Side-chain changes in a minibinder against ribosomal protein L7ae

The target was the 50S ribosomal protein L7ae of an Erysipelotrichaceae bacterium, possibly a single domain of it. The site was a helix and its following loop, together with part of a neighbouring helix. All structures and outcomes here were computed, so any gain or loss in binding is a prediction rather than a measurement.

Target sequence: MNSSSLQFLGLVKKAGAVVYGDALMESIRNKKVYVVLLSDRASERTKKQIKDKCTFYQIRLFEDVPGEVFTDFSGKTVAAFGIDNQKMASKIVRDEKR

Starting binder, 92 residues: MLEEMRRRYRLFERVLAKGSAEAAAAAMRLVIQIFQEIQREGSAADVAAGQEIIRRGRANLDRHGVDPDKYFPSLPDDPEELERRVERAIAQ

Predicted complex (target, then binder):
Amino acid sequence: MNSSSLQFLGLVKKAGAVVYGDALMESIRNKKVYVVLLSDRASERTKKQIKDKCTFYQIRLFEDVPGEVFTDFSGKTVAAFGIDNQKMASKIVRDEKR
Amino acid sequence: MLEEMRRRYRLFERVLAKGSAEAAAAAMRLVIQIFQEIQREGSAADVAAGQEIIRRGRANLDRHGVDPDKYFPSLPDDPEELERRVERAIAQ
Repeated sequence: MNSSSLQFLGLVKKAGAVVYGDALMESIRNKKVYVVLLSDRASERTKKQIKDKCTFYQIRLFEDVPGEVFTDFSGKTVAAFGIDNQKMASKIVRDEKR
Repeated sequence: MLEEMRRRYRLFERVLAKGSAEAAAAAMRLVIQIFQEIQREGSAADVAAGQEIIRRGRANLDRHGVDPDKYFPSLPDDPEELERRVERAIAQ
């Protein structure tokens, strides 16, 4: 993920357009998140779980995102989060297209 | 790889029709596993076809009232063990 996108994720977090923790799995199932980001520091079991869920529910997943992005979610570090704002998610998808 | 995905999907349909929710979830995990290989190594056409297969699988589970999220967390990742569970369900 490029540095411009990483910087924009800071704005997404500040805007509160994020879903994480127990709510994340339900939001993936119900398609209430448009993109999921997965920490490069997540356990292999957690990575497998998130990958399988995003595959099954067809949610865009960015893997191997630098772990520092995943700090400061209510004072905690998370393994993954989703973006529940369509415009912000679309900008990341556009900027990360090859 | 797409032909293998279709083969696994047909097994999924068979166990779902027999009413074994756990075996249907196991069969769907096998479908997901091969699709993840297609996403990494396959052509754009194969990825598109596989996406449609996944969509059909979700719709079929919904039609049968099967919530795969009840079963996915407890299922093994090992495809051989998943296949063994599917085969048991087909047999009886």

In the starting model, the binder's second, third and fourth helices met a target surface that combined aromatic residues (Phe56, Tyr57), polar ones (Thr55, Gln58) and charged ones (Arg29, Lys31, Lys48, Asp52, Lys53). Each variant was made from the running best, initially the starting binder, and ranked against it. All changes were in the binder.

1. With glutamate in place of Asp67 and tyrosine in place of Pro73, the variant ranked about level with the starting binder, which remained the running best. Pro73 had only grazed target Arg45, whereas the tyrosine lay against target Met25, Gln49 and Lys53 and made a backbone hydrogen bond with Arg45. However, Glu67 lost the aspartate's salt bridge to target Arg29, and binder Arg58 lost its hydrogen bond to target Gln58. Gains and losses may have cancelled.

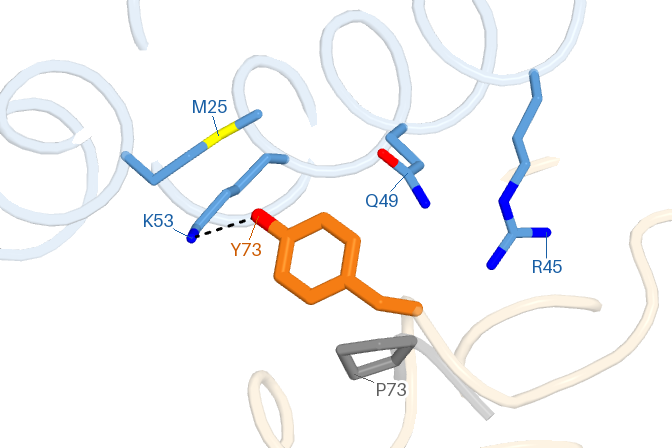
Tyrosine (orange, new) in place of Pro73 (gray, old), with target Met25, Arg45, Gln49 and Lys53 in blue. These views use one predicted model apiece and draw its polar contacts as dashes; only those that persist from model to model count as bonds in the text.

2. Phenylalanine in place of Ile54, together with glutamate in place of Asp62, ranked far lower. No reliable complex was predicted. Ile54, on the third helix, had packed against target Phe56 and Gln58, while Asp62 had no consistent contact. A poorly fitting ring at position 54 was one possible cause, but the changes were not separated.

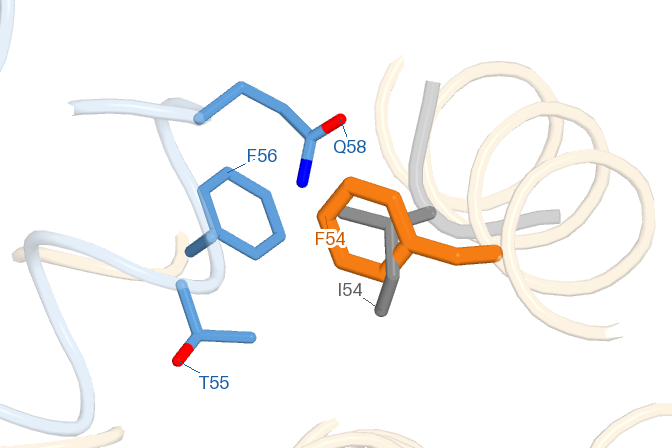
Phenylalanine in place of Ile54, with target Thr55, Phe56 and Gln58.

3. Tyrosine in place of both Gln39 and Arg58 gave a much lower rank. The binder's position on the target became uncertain. Gln39 had scarcely reached target Thr55, but Arg58 had packed on target Phe56 and Tyr57 and hydrogen-bonded to the Phe56 backbone and to Gln58. Arginine offers a long, flexible stem ending in several hydrogen-bond donors, which a rigid tyrosine probably could not imitate.

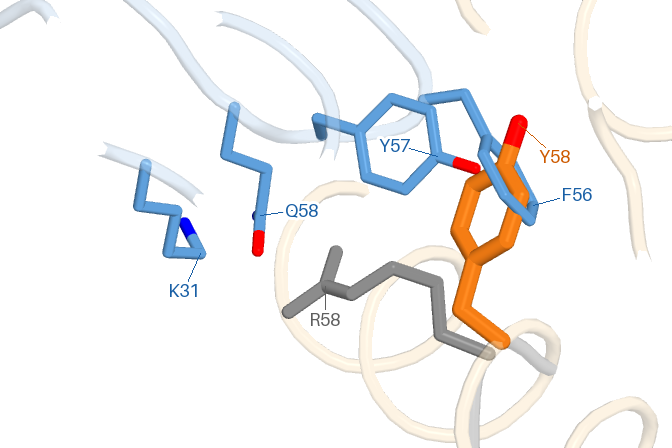
Tyrosine in place of Arg58, binders superimposed, with target Lys31, Phe56, Tyr57 and Gln58.

4. A variant carrying tyrosine in place of Ile32 and methionine in place of Arg58 also ranked far lower. It had no dependable docked arrangement. Ile32, on the second helix, had sat against target Asp52, Thr55 and Phe56, where a large ring may not fit. Methionine kept a flexible stem at position 58 but lacked arginine's donors. Either change could have been responsible.

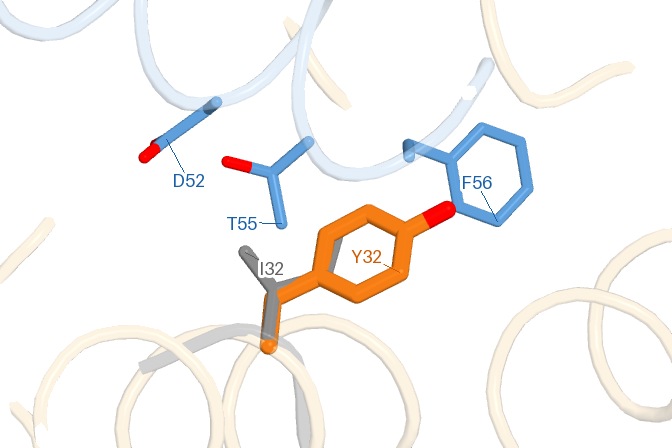
Tyrosine in place of Ile32, binders superimposed, with target Asp52, Thr55 and Phe56.

5. With aspartate in place of Gln51 and methionine in place of Pro68, the variant ranked higher and became the running best. Both positions kept their contacts: a backbone hydrogen bond from 51 to target Gln58, and packing of 68 on target Phe56. Nearby, binder Phe72 gained packing on target Asp52 and Lys53, binder Asp69 gained packing on target Arg29, and binder Asp77 no longer sat close to the like-charged target Asp52. The fourth helix may have settled more closely, though neither change could be credited alone.

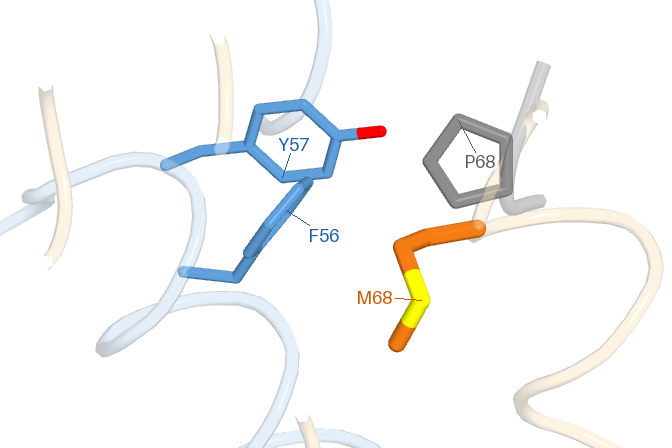
Methionine in place of Pro68, with target Phe56 and Tyr57.

6. Arginine in place of Asp51 and leucine in place of Met68 sent the rank far lower. Arg51 kept the backbone bond and added packing on target Gln58, and Leu68 still touched target Phe56. The losses lay elsewhere: binder Arg58 gave up its hydrogen bond to Gln58, and binder Asp69 its packing on target Arg29 and Tyr57. The new arginine may have disturbed Arg58, or the branched leucine may have shifted the fourth helix, but the contacts did not fully explain so large a fall.

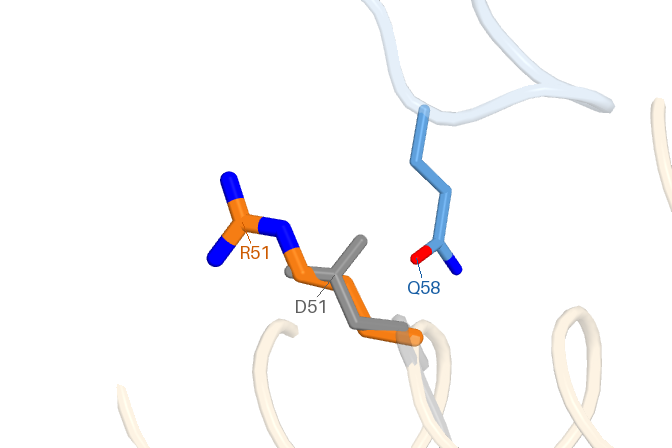
Arginine in place of Asp51, with target Gln58.

7. Tryptophan in place of Asp67, paired with asparagine in place of Phe72, ranked lower. The loop residue 67 traded its salt bridge with target Arg29 for packing alone. Phe72 had covered target Asp52, Lys53 and Phe56, whereas the small, polar asparagine made no lasting contact. Binder Arg29 also lost its salt bridge to Asp52, and binder Asp69 its packing on target Arg29 and hydrogen bond to Tyr57. Since variant 1 had tolerated losing the bridge at 67, the missing ring seemed the likelier cause.

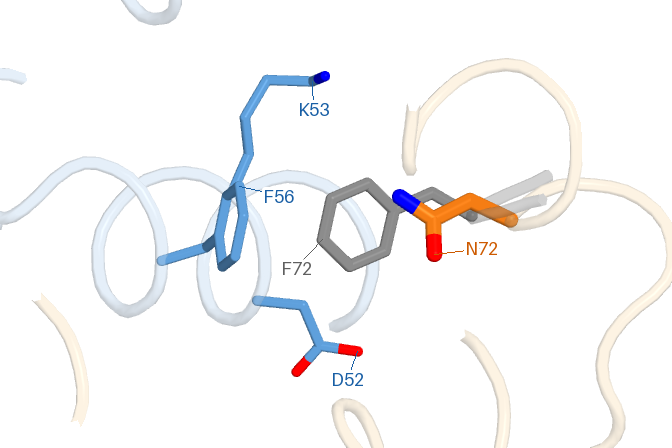
Asparagine in place of Phe72, with target Asp52, Lys53 and Phe56.

8. The variant with tyrosine in place of Arg58 and leucine in place of Phe72 ranked far below the running best. The prediction gave no trustworthy placement. Leucine was hydrophobic but had less surface than the ring to lay over target Asp52, Lys53 and Phe56. Tyr58 had now accompanied a large drop with different partner changes, which pointed to the loss of arginine's hydrogen bonds.

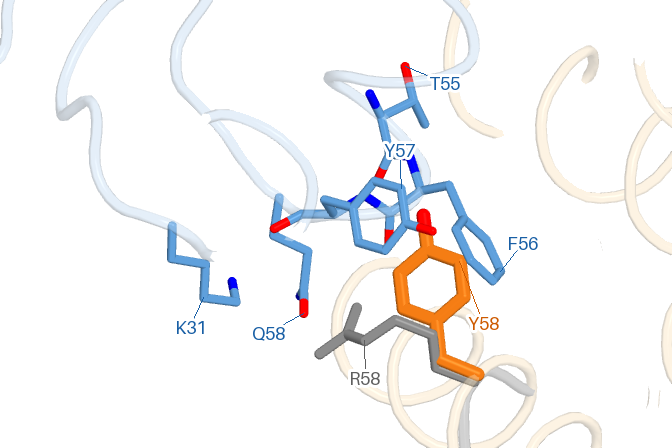
Tyrosine in place of Arg58, binders superimposed, with target Lys31, Thr55, Phe56, Tyr57 and Gln58.

9. Lysine in place of Arg29 and leucine in place of Arg58 ranked far lower as well. Again the complex was poorly defined. Lysine preserved the charge with which binder Arg29 had paired with target Asp52, while leucine could make none of Arg58's side-chain hydrogen bonds. Position 58 was therefore the more plausible cause, even though the change removed a positive charge from beside target Lys31.

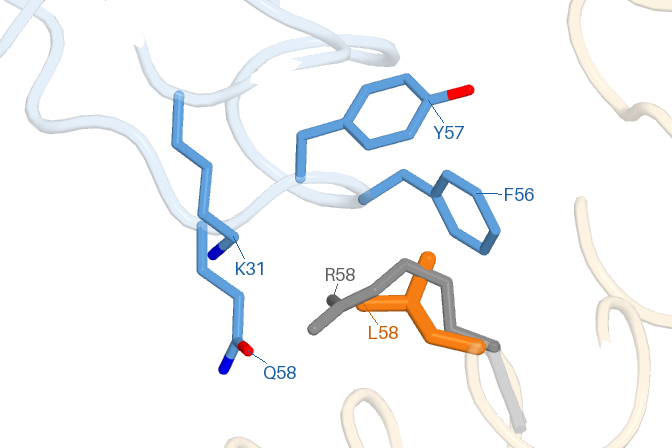
Leucine in place of Arg58, with target Lys31, Phe56, Tyr57 and Gln58.

10. Isoleucine in place of Met28 and tyrosine in place of Ile54 left the rank essentially unchanged, and the variant was not kept. The shorter Ile28 nearly lost methionine's contact with target Phe56. Tyr54 still packed on target Gln58 but exchanged packing on Phe56 for a hydrogen bond to its backbone. The second helix shifted its contacts: binder Phe35 and Gln39 reached Gln58, while binder Ile32 and Gln36 lost interactions with target Asp52. A ring could thus be accommodated at 54, perhaps helped by the hydroxyl that phenylalanine lacked in variant 2.

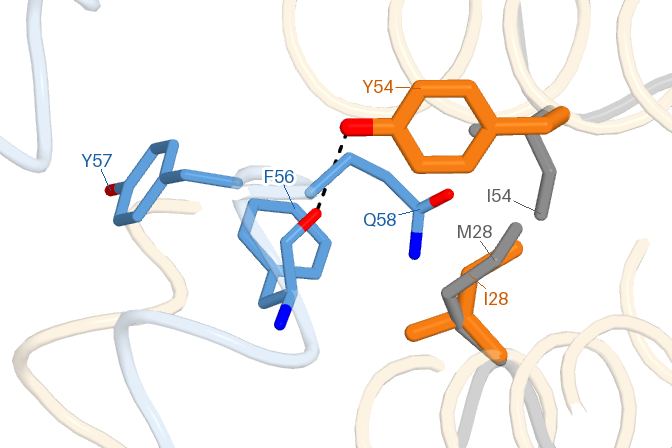
Tyrosine in place of Ile54 and isoleucine in place of Met28, binders superimposed, with target Phe56, Tyr57 and Gln58.

11. Proline in place of Asp51, combined with alanine in place of Ile54, produced a far lower rank. No convincing binding mode emerged. Position 51 had made a backbone hydrogen bond with target Gln58, and proline may have distorted the helix there. Alanine was probably too short to replace isoleucine's packing on target Phe56 and Gln58.

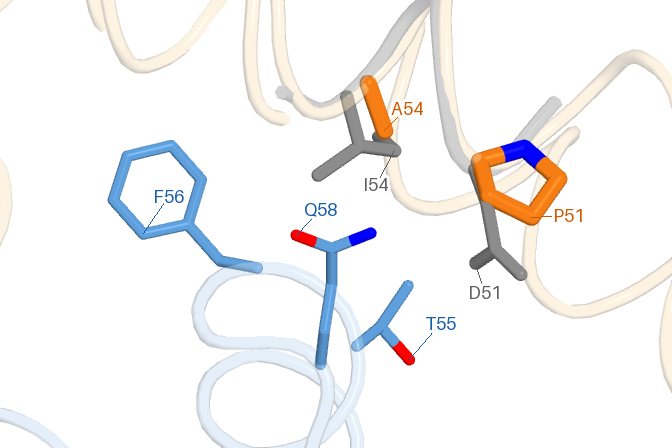
Alanine in place of Ile54 and proline in place of Asp51, binders superimposed, with target Thr55, Phe56 and Gln58.

12. With phenylalanine in place of Arg58 and glutamine in place of Asp69, the design ranked much lower. The binder adopted a different orientation. Asp69 had formed salt bridges with target Arg29 and Lys53 and a hydrogen bond with Tyr57; the neutral glutamine instead bonded to the backbone of target Ile59 and Leu61. Phe58 lay on target Asp52, Thr55 and Phe56, without arginine's hydrogen bonds. The original polar contacts had probably helped to fix the orientation.

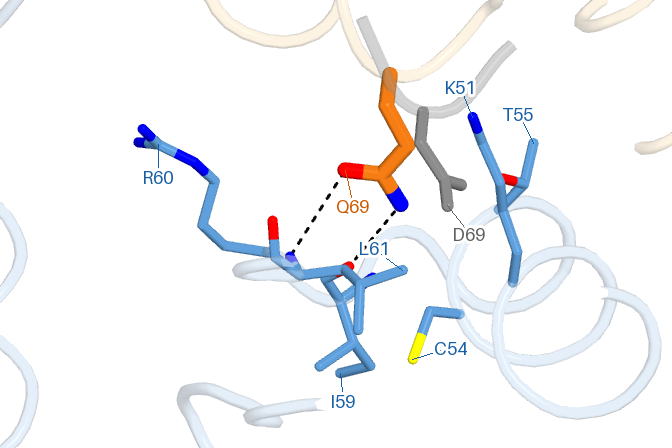
Glutamine in place of Asp69, binders superimposed, with target Lys51, Cys54, Thr55, Ile59, Arg60 and Leu61.

13. Tyrosine in place of Ile54 and asparagine in place of Phe72 ranked far lower together. The model could not place the binder with confidence, although each change had appeared in a docked variant before (10 and 7). Both had then given up packing on target Phe56, and losing it from the third and fourth helices at once may have been too much.

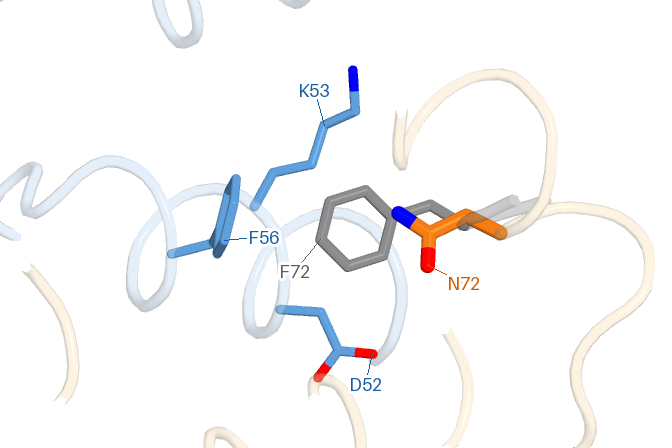
Asparagine in place of Phe72, binders superimposed, with target Asp52, Lys53 and Phe56.

14. A lower rank followed from glutamate in place of Gln36 and asparagine in place of Gln39. Gln36 had hydrogen-bonded to target Asp52 and Thr55 and to the backbone of target Lys51. Glutamate packed on Lys51 and Thr55, but bonded only to the Asp52 backbone and brought a negative charge close to that aspartate. Binder Arg40 also came near the like-charged Lys51. Position 39 stayed marginal, so the likely cause was exchanging an amide, which can donate hydrogen bonds, for an acid.

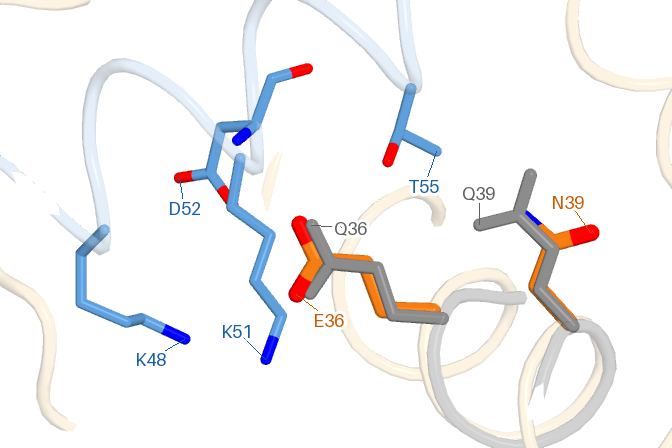
Glutamate in place of Gln36 and asparagine in place of Gln39, with target Lys48, Lys51, Asp52 and Thr55.

15. Methionine in place of Arg29 and leucine in place of Val31 ranked higher, and this variant became the running best. Met29 packed against target Asp52 where arginine had formed a salt bridge, and binder Asp51 gained a further hydrogen bond to target Gln58. Neither residue at 31 made steady contact with the target, so leucine may have acted within the binder's own fold. The salt bridge was evidently dispensable, but the source of the gain remained unresolved.

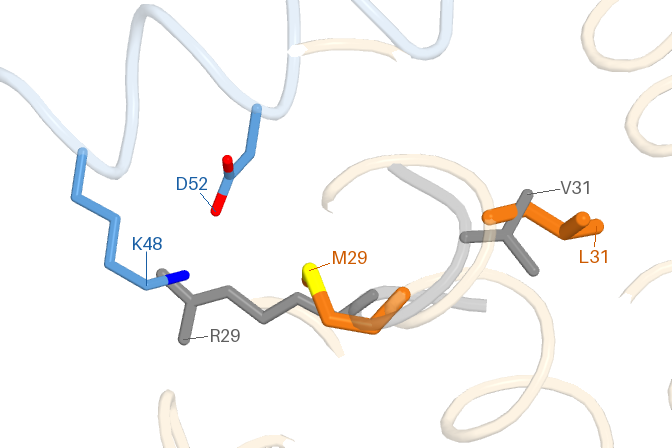
Methionine in place of Arg29 and leucine in place of Val31, with target Lys48 and Asp52.

16. Glutamine in place of both Met68 and Phe72 ranked far lower. No well-defined complex was obtained. Both original residues had packed on target Phe56 from the fourth helix, and Phe72 also on target Asp52 and Lys53. Polar amides probably made a poor substitute for this hydrophobic face.

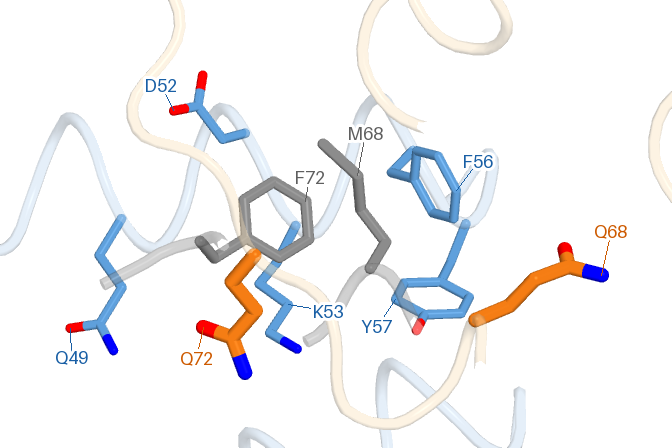
Glutamine in place of Phe72 and Met68, with target Gln49, Asp52, Lys53, Phe56 and Tyr57.

17. Serine in place of Arg55, with tyrosine in place of Phe72, ranked higher and was carried forward as the running best. Position 55 only brushed target Gln58, before and after. Tyr72 gave up packing on target Lys53 and Phe56, but lay against Gln49 and Asp52 and hydrogen-bonded to Asp52. A ring bearing a donor seemed well suited to this acidic spot, although a contribution from the serine could not be excluded.

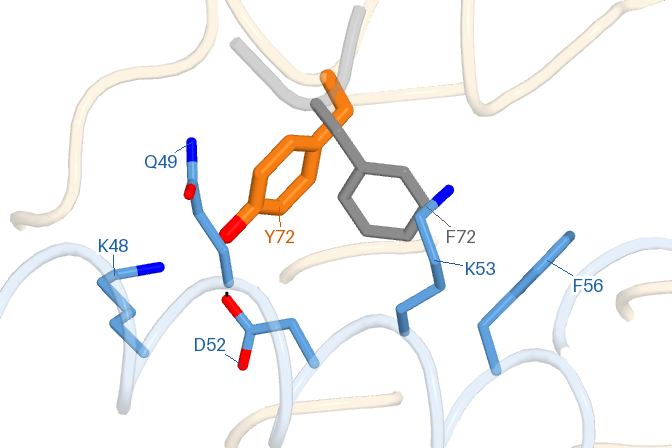
Tyrosine in place of Phe72, with target Lys48, Gln49, Asp52, Lys53 and Phe56.

18. With glutamate in place of Ile32 and leucine in place of Phe35, the variant ranked far lower. Its docking was unreliable. Phe35 had made only slight contact with target Thr55, whereas Ile32 had packed on target Asp52, Thr55 and Phe56. A carboxylate there would probably have been partly buried next to Asp52, paying for both lost water and charge repulsion.

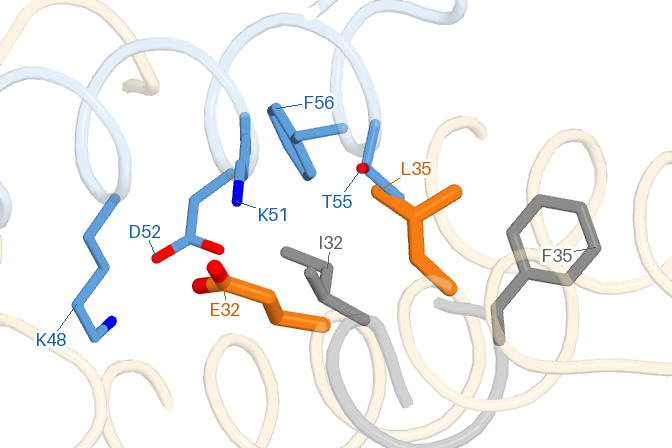
Glutamate in place of Ile32 and leucine in place of Phe35, binders superimposed, with target Lys48, Lys51, Asp52, Thr55 and Phe56.

The best design overall was variant 17, which accumulated Met29, Leu31, Asp51, Ser55, Met68 and Tyr72. It ranked far higher than the starting binder, and its interface was predicted with confidence.

Final sequence: MLEEMRRRYRLFERVLAKGSAEAAAAAMMLLIQIFQEIQREGSAADVAAGDEIISRGRANLDRHGVDMDKYYPSLPDDPEELERRVERAIAQ

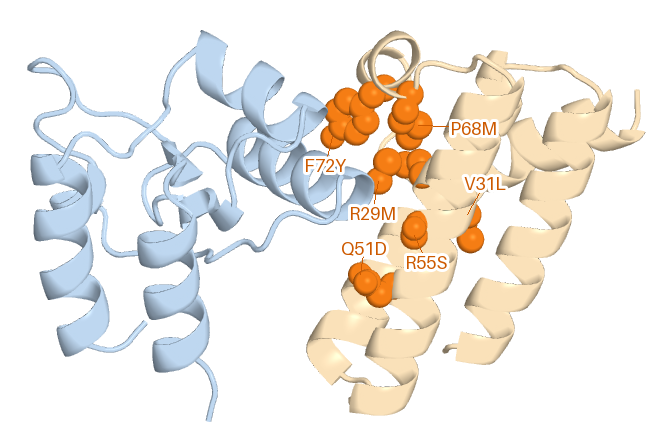
The final complex, with the target in pale blue, the binder in pale orange and the side chains that differ from the start as orange spheres.

The predictions favored a hydrophobic surround for target Phe56, supplied by binder Met28, Ile32, Ile54, Leu61 and Met68, with polar contacts at its edges. Binder Arg58 bonded to the Phe56 backbone and target Gln58, and every variant that replaced it ranked far lower, though always alongside another change. Binder Asp51 also bonded to Gln58. Acidic residues faced the target's basic ones: binder Asp67 and Asp69 at target Arg29, Asp69 at Lys53, and Asp77 at Lys48. Around target Asp52, the favored partners were neutral: binder Gln36 and Tyr72 for hydrogen bonds, and Met29 for packing.

Because changes came in pairs, what to avoid was likewise an inference. The predictions disfavored acids at binder positions 32 and 36, a bulky ring at 32, non-aromatic residues at 72, proline or arginine at 51, and the loss of Arg58. They also went against variants that stripped packing from target Phe56 without a compensating contact.